The target is ribosomal protein L14 from an unclassified apicomplexan.

Target sequence: MAIIGTYFEVSDNTGAKKLLCLKNLSRKTTIIKVGDLIVGVVKVASTKGVVKKSDIVYAIVIRTKKSFRYNDGTIVRFKDNAVVLVDKKYIPLGTRIFGAVSKVIKIKQFYKLSSLATELV

Starting binder sequence: SKIEEFAEEMGPASEGIVQVVILMNMVREMRERGEISEEQYEKLMRVLSILMEIAKKRQKEENQ

Predicted starting complex, target first:
């Protein structure tokens, strides 16, 4: 379970590696869920990046630690709490997001997105 | 609308927000690689902005 004060792994190529959550902008609770916009401070960063240690940044939560039970009795746990750095308008700061989910989603959803874009006049 | 239908196909608001962020990254990367024109980039980002606004509205409603 992720709460305010939780450390998050940064799953993008901004240079940030760990973010400490200071505030949740999407809800008034201390609980942090997938899809929330948070404010945090960069605690660990590489030397070659868009952001540096101690920067205050916005982020979108893409994973939280929790357990799922499937109908067949299988239990799945996410291993980490992860975010992607964004601006206040939810636009990513980096150019690449890491993770297996992004690969599958990109192919299927891009075809649909392209179809919608060509219909715009 | 077809854009609203696509937003619903993306699932709950939380998953929709994450998916739109991922797609914004992909479209920007494609422009940087020259795989799409500036005009195509602008159209794709416009659709993504609409999808994000729909997802953000749904998240706010879910949080109330």

All structures and binding effects here are model predictions, not experimental findings.

## Variant 1: S14E

The binder's Ser14, in helix 2, grazes the target's Val34 and Gly35. What does the replacement S14E do?

Result: The variant is predicted to bind worse and cannot be placed reliably on the target. A larger, charged side chain may fit poorly beside these uncharged residues. The starting design remains the running best.

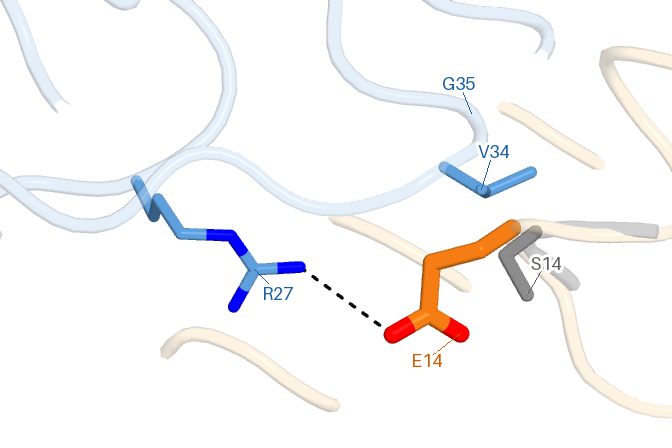
S14E near the target's Arg27, Val34 and Gly35, with the old side chain gray, the new one orange and target residues blue. Only one of the repeated predictions is pictured each time, with dashes for its possible hydrogen bonds; the discussion ignores those that don't recur across predictions.

## Variant 2: Q19D

Further along helix 2, the binder's Gln19 hydrogen-bonds to the target's Gln109. How does Q19D compare?

Result: It is predicted to destabilize the complex greatly, leaving no dependable pose. Aspartate is shorter and cannot donate a side-chain hydrogen bond, which probably makes it a poor partner for Gln109.

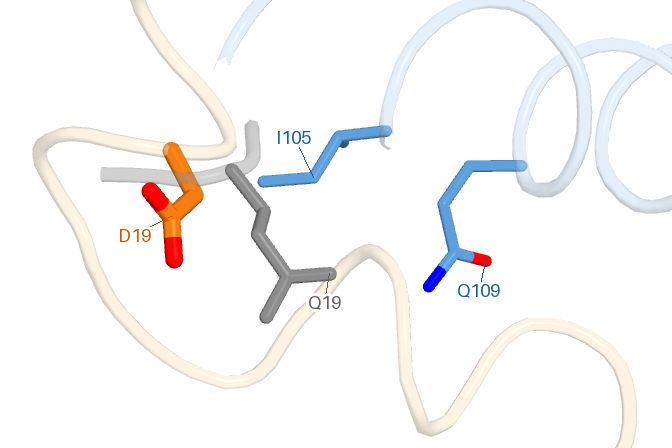
Q19D overlaid on the earlier pose, with the target's Ile105 and Gln109.

## Variant 3: L23E

One turn on, the binder's Leu23 rests against the target's Gln109. What happens when L23E puts a charge there?

Result: The modelled interface deteriorates sharply, and the binder's placement becomes uncertain. A likely cost is the partial burial of a carboxylate where leucine offered nonpolar surface.

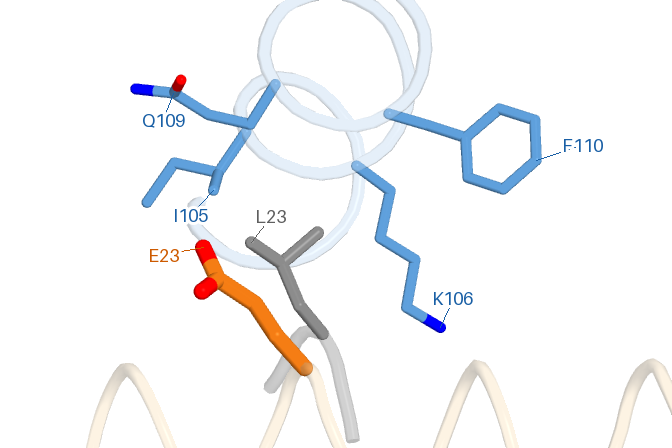
L23E overlaid on the earlier pose, with the target's Lys106, Gln109 and Phe110.

## Variant 4: V21G and K56N

The binder's Val21, in helix 2, lightly contacts the target's Ile60, Val84, Tyr90, Pro92 and Ile97, while its Lys56, in helix 3, lies against Tyr90. What follows from V21G with K56N?

Result: This is expected to be a far weaker binder, with no reliable pose. Glycine may leave a cavity and loosen the helix, and asparagine may cover Tyr90 poorly, but the effects cannot be separated.

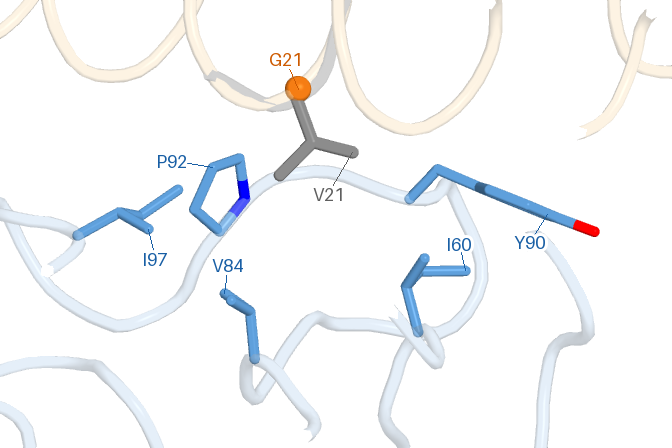
V21G overlaid on the earlier pose, with the target's Ile60, Val84, Tyr90, Pro92 and Ile97.

## Variant 5: I22V

The binder's Ile22, in helix 2, leans on the target's Lys106. How much does the carbon removed by I22V matter?

Result: Predicted binding is about the same, and the running best stands. Val22 gives up the Lys106 packing and only brushes the target's Ile97, suggesting that the lost contact contributes little.

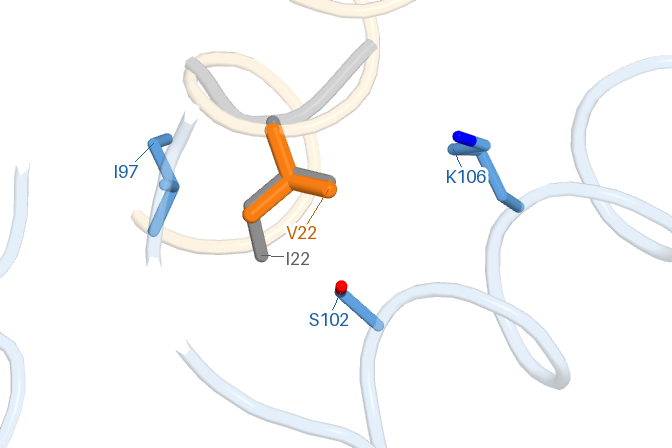
I22V beside the target's Ile97, Ser102 and Lys106.

## Variant 6: Q59R

In helix 3, the binder's Gln59 hydrogen-bonds to the target's Asp36 and the backbone of Gly35. How does Q59R fare?

Result: It is predicted to destabilize the complex, and its pose is uncertain. Although arginine could pair with aspartate, this site may need glutamine's length and amide geometry.

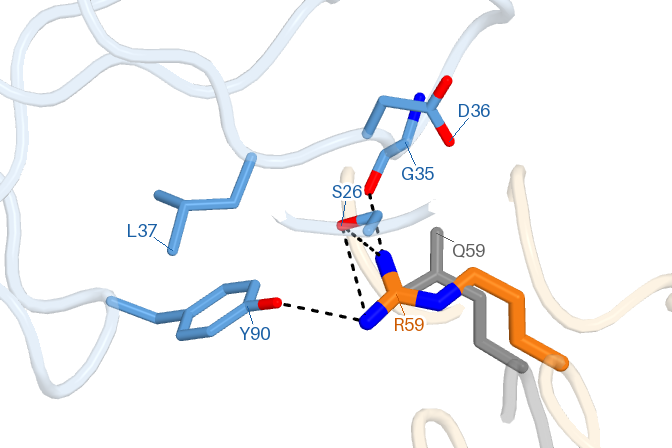
Q59R near the target's Ser26, Gly35 and Asp36.

## Variant 7: Q59L and N63T

A turn beyond Gln59 and its bonds to the target's Gly35 and Asp36, the binder's Asn63 hydrogen-bonds to the target's Arg27 and Ser26 backbone. What do Q59L and N63T do together?

Result: The pair is predicted to bind worse. Leu59 only skims the target, and Thr63 rests on Arg27. Losing the hydrogen bonds probably matters, though neither replacement is tested alone.

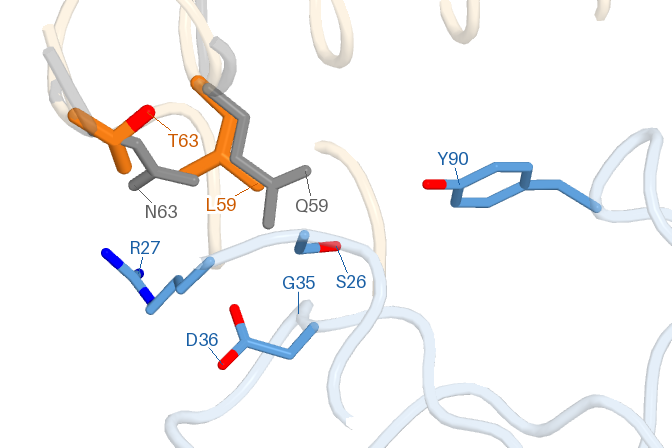
Q59L and N63T with the target's Ser26, Arg27, Gly35 and Asp36.

## Variant 8: I17M

The binder's Ile17, in helix 2, sits against the target's Ile60 and Tyr90. What is the effect of I17M?

Result: A weaker binder is expected, with no trustworthy placement. Methionine is also hydrophobic, so the site may prefer isoleucine's branched, less flexible shape.

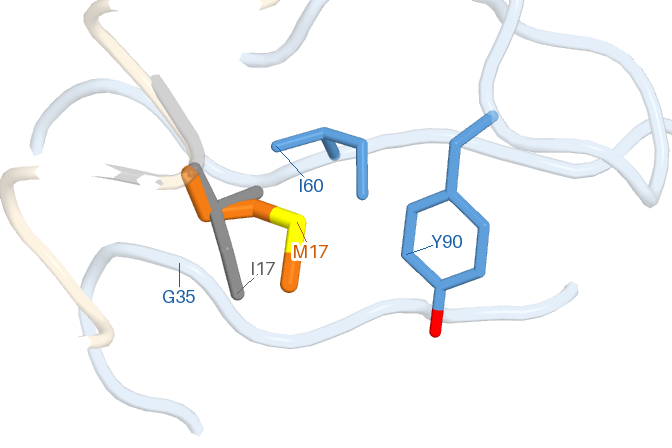
I17M beside the target's Gly35, Ile60 and Tyr90.

## Variant 9: E29N

The binder's Glu29, in helix 2, just reaches the target's Thr95. What changes with E29N?

Result: The modelled interface improves, and this becomes the running best. Asn29 hydrogen-bonds to the Thr95 backbone, which plausibly outweighs the packing lost by the binder's Met24 on the target's Pro92 and by its Asn25 on Thr95.

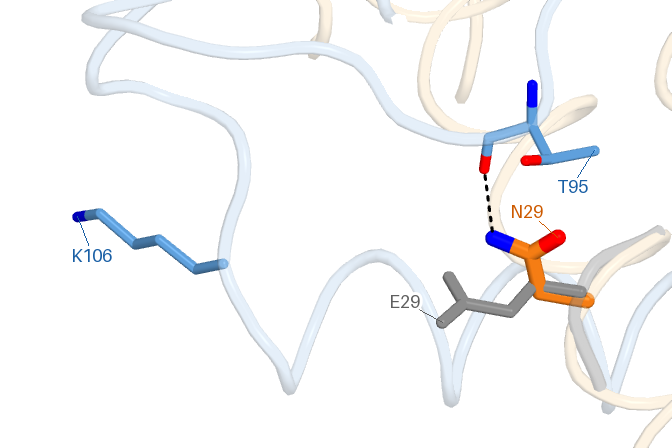
E29N with the target's Thr95 and Lys106.

## Variant 10: I3L and I17V

The binder's Ile3, in helix 1, contacts the target's Leu116, and its Ile17 now meets the target's Gly35, Ile60 and Tyr90. Where do I3L and I17V lead?

Result: Together they are predicted to destabilize the complex. Leu3 only grazes the target's Leu116 and Leu120, and Val17 loses Gly35. The binder's Val47 and Asn63 also lose contacts, so small changes of shape may shift the wider fit. Either replacement could be responsible.

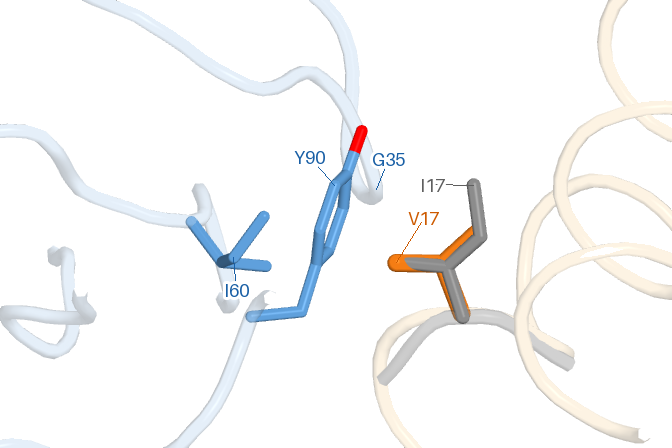
I17V beside the target's Gly35, Ile60 and Tyr90.

## Variant 11: R46N

In helix 3, the binder's Arg46 brushes the target's Leu120 and Val121. What comes of R46N?

Result: The modelled interface is about as good as before, and the replacement is not kept. Asn46 makes no lasting target contact, while the binder's Ile3 gains Leu120 and its Gln19 loses the target's Ile105. Position 46 seems peripheral.

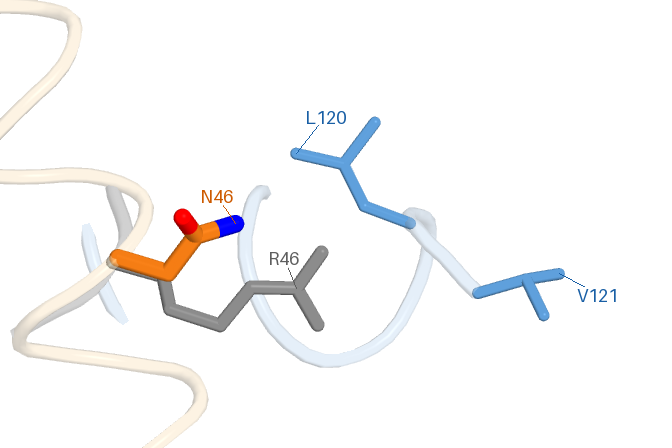
R46N near the target's Leu120 and Val121.

## Variant 12: K43W

The binder's Lys43, also in helix 3, lightly touches the target's Ala117 and Leu120. How does the complex respond to K43W?

Result: The variant is predicted to bind worse. Trp43 lies against the target's Leu120 and Val121, and packing is gained elsewhere too, so the contacts do not explain the outcome.

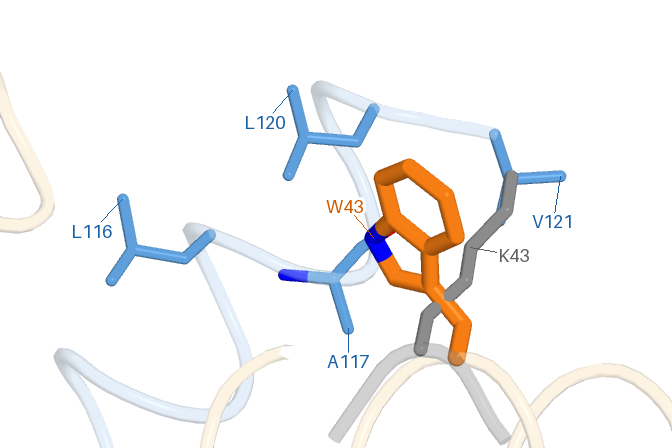
K43W with the target's Leu116, Ala117, Leu120 and Val121.

## Variant 13: E15L

The binder's Glu15, in helix 2, makes glancing contact with the target's Tyr70. What does E15L bring?

Result: Predicted binding is essentially unchanged, so Glu15 stays. Leu15 nestles against the target's Phe68 and Tyr70, and the binder's Pro12 also reaches Tyr70, but covering this patch apparently adds little.

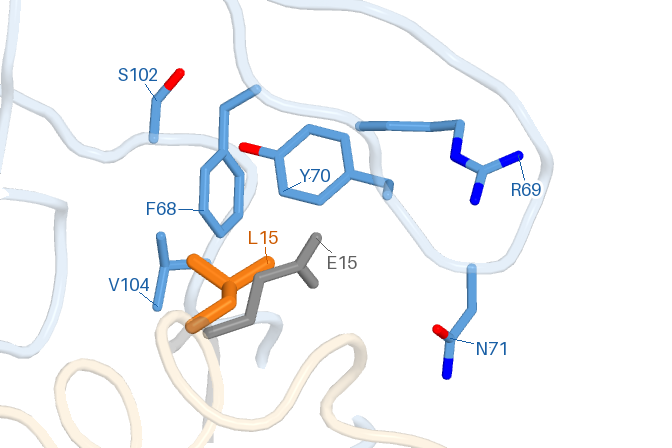
E15L near the target's Phe68 and Tyr70.

## Variant 14: N25A and Q40M

The binder's Asn25, in helix 2, contacts the target's Ile97, whereas its Gln40, in helix 3, has no consistent target partner. What happens with N25A and Q40M?

Result: They are predicted to stabilize the complex, and both join E29N in the running best. Ala25 fits against the target's Pro92, Thr95 and Ile97, and Met40 grazes its Ala117 and Thr118. The binder's Ile22, Met24 and Arg28 gain packing on the Pro92 to Ile97 loop, although Asn29 loses its hydrogen bond. Alanine may let helix 2 settle closer, but its contribution is not isolated.

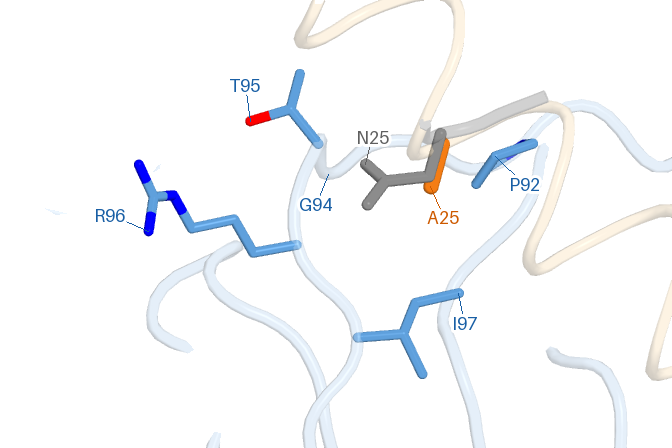
N25A beside the target's Pro92, Thr95 and Ile97.

## Variant 15: L23E

The binder's Leu23 still rests on the target's Gln109. How does L23E behave in this new background?

Result: The modelled interface deteriorates again, though less severely. Glu23 only skims the target's Gln109 and Leu113. Both attempts suggest that this position suits leucine better than a negative charge.

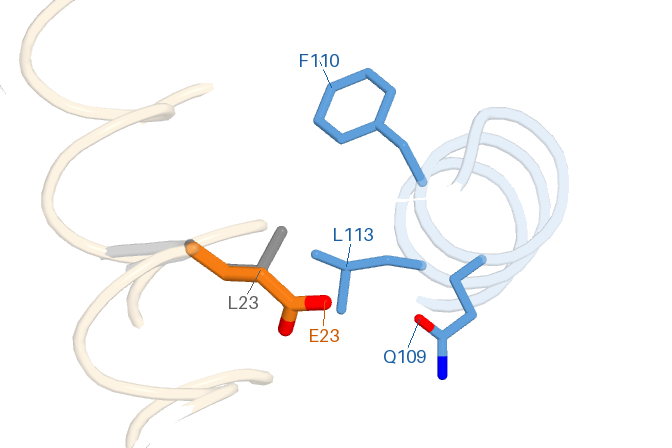
L23E with the target's Gln109, Phe110 and Leu113.

## Variant 16: K56V

The binder's Lys56 lies against the target's Tyr90. What difference does K56V make?

Result: This is expected to be a stronger binder and becomes the running best. Val56 keeps the same partner, so the contacts alone do not explain the gain. A compact nonpolar side chain may cover the ring at less cost than flexible, charged lysine.

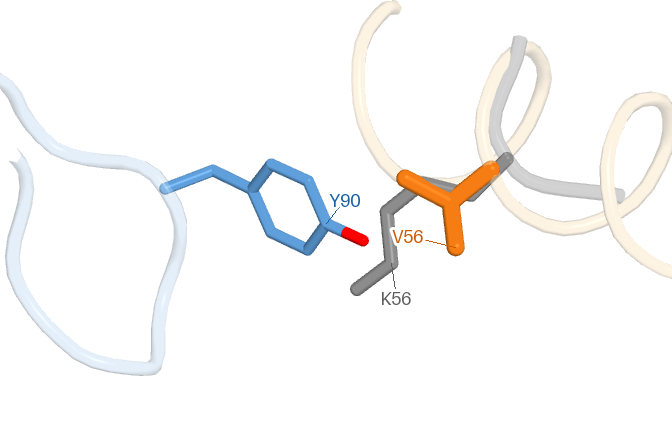
K56V beside the target's Tyr90.

## Variant 17: R28M and L44M

The binder's Arg28, in helix 2, hydrogen-bonds to the target backbone at Pro92, Leu93 and Gly94 and leans on Thr95. Its Leu44, in helix 3, contacts the target's Leu113 and Ala117. How do R28M and L44M fare?

Result: Predicted binding stays about level, and neither is kept. Met28 trades the hydrogen bonds for packing against Pro92 and Thr95, Met44 adds the target's Phe110 and Ser114, and the binder's Ile22 gains the target's Val101 and Ile105. The extra packing may simply offset the lost bonds.

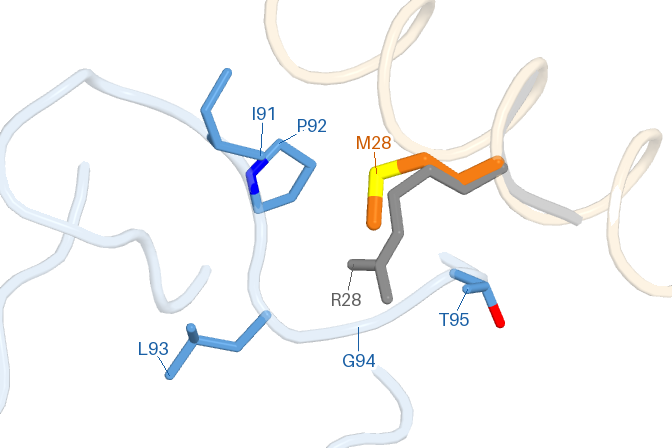
R28M along the target's loop from Ile91 to Thr95.

## What the predictions favor

The best design carries N25A, E29N, Q40M and K56V. It is predicted to bind far better than the start, with a confidently modelled interface.

Final binder sequence: SKIEEFAEEMGPASEGIVQVVILMAMVRNMRERGEISEEMYEKLMRVLSILMEIAVKRQKEENQ

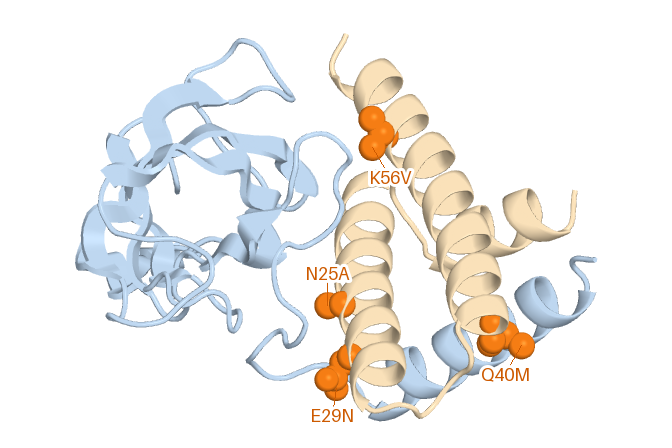
The final complex, with the target pale blue, the binder pale orange and side chains that differ from the start as orange spheres.

The predictions favor nonpolar side chains over much of this site. The binder's Ile3, Phe6, Met26, Met30, Leu44, Val47 and Leu48 cover the helical surface around the target's Phe110, Leu113 and Leu116. Its Ile17, Val21, Met24, Ala25, Met52 and Val56 meet the target's Ile60 and the loop from Tyr90 to Ile97. Shape appears to matter here, with isoleucine favored at binder position 17, valine at 56, and perhaps valine at 21 and a small residue at 25.

Among the binder's polar residues, the predictions favor neutral amides: Gln19 facing the target's Gln109, Asn29 beside Thr95, Gln59 at Gly35 and Asp36, and Asn63 at Ser26 and Arg27. They disfavor acidic residues at binder positions 14, 19, 23 and 29, arginine at 59 and tryptophan at 43. Added contact alone is no guarantee of better predicted binding.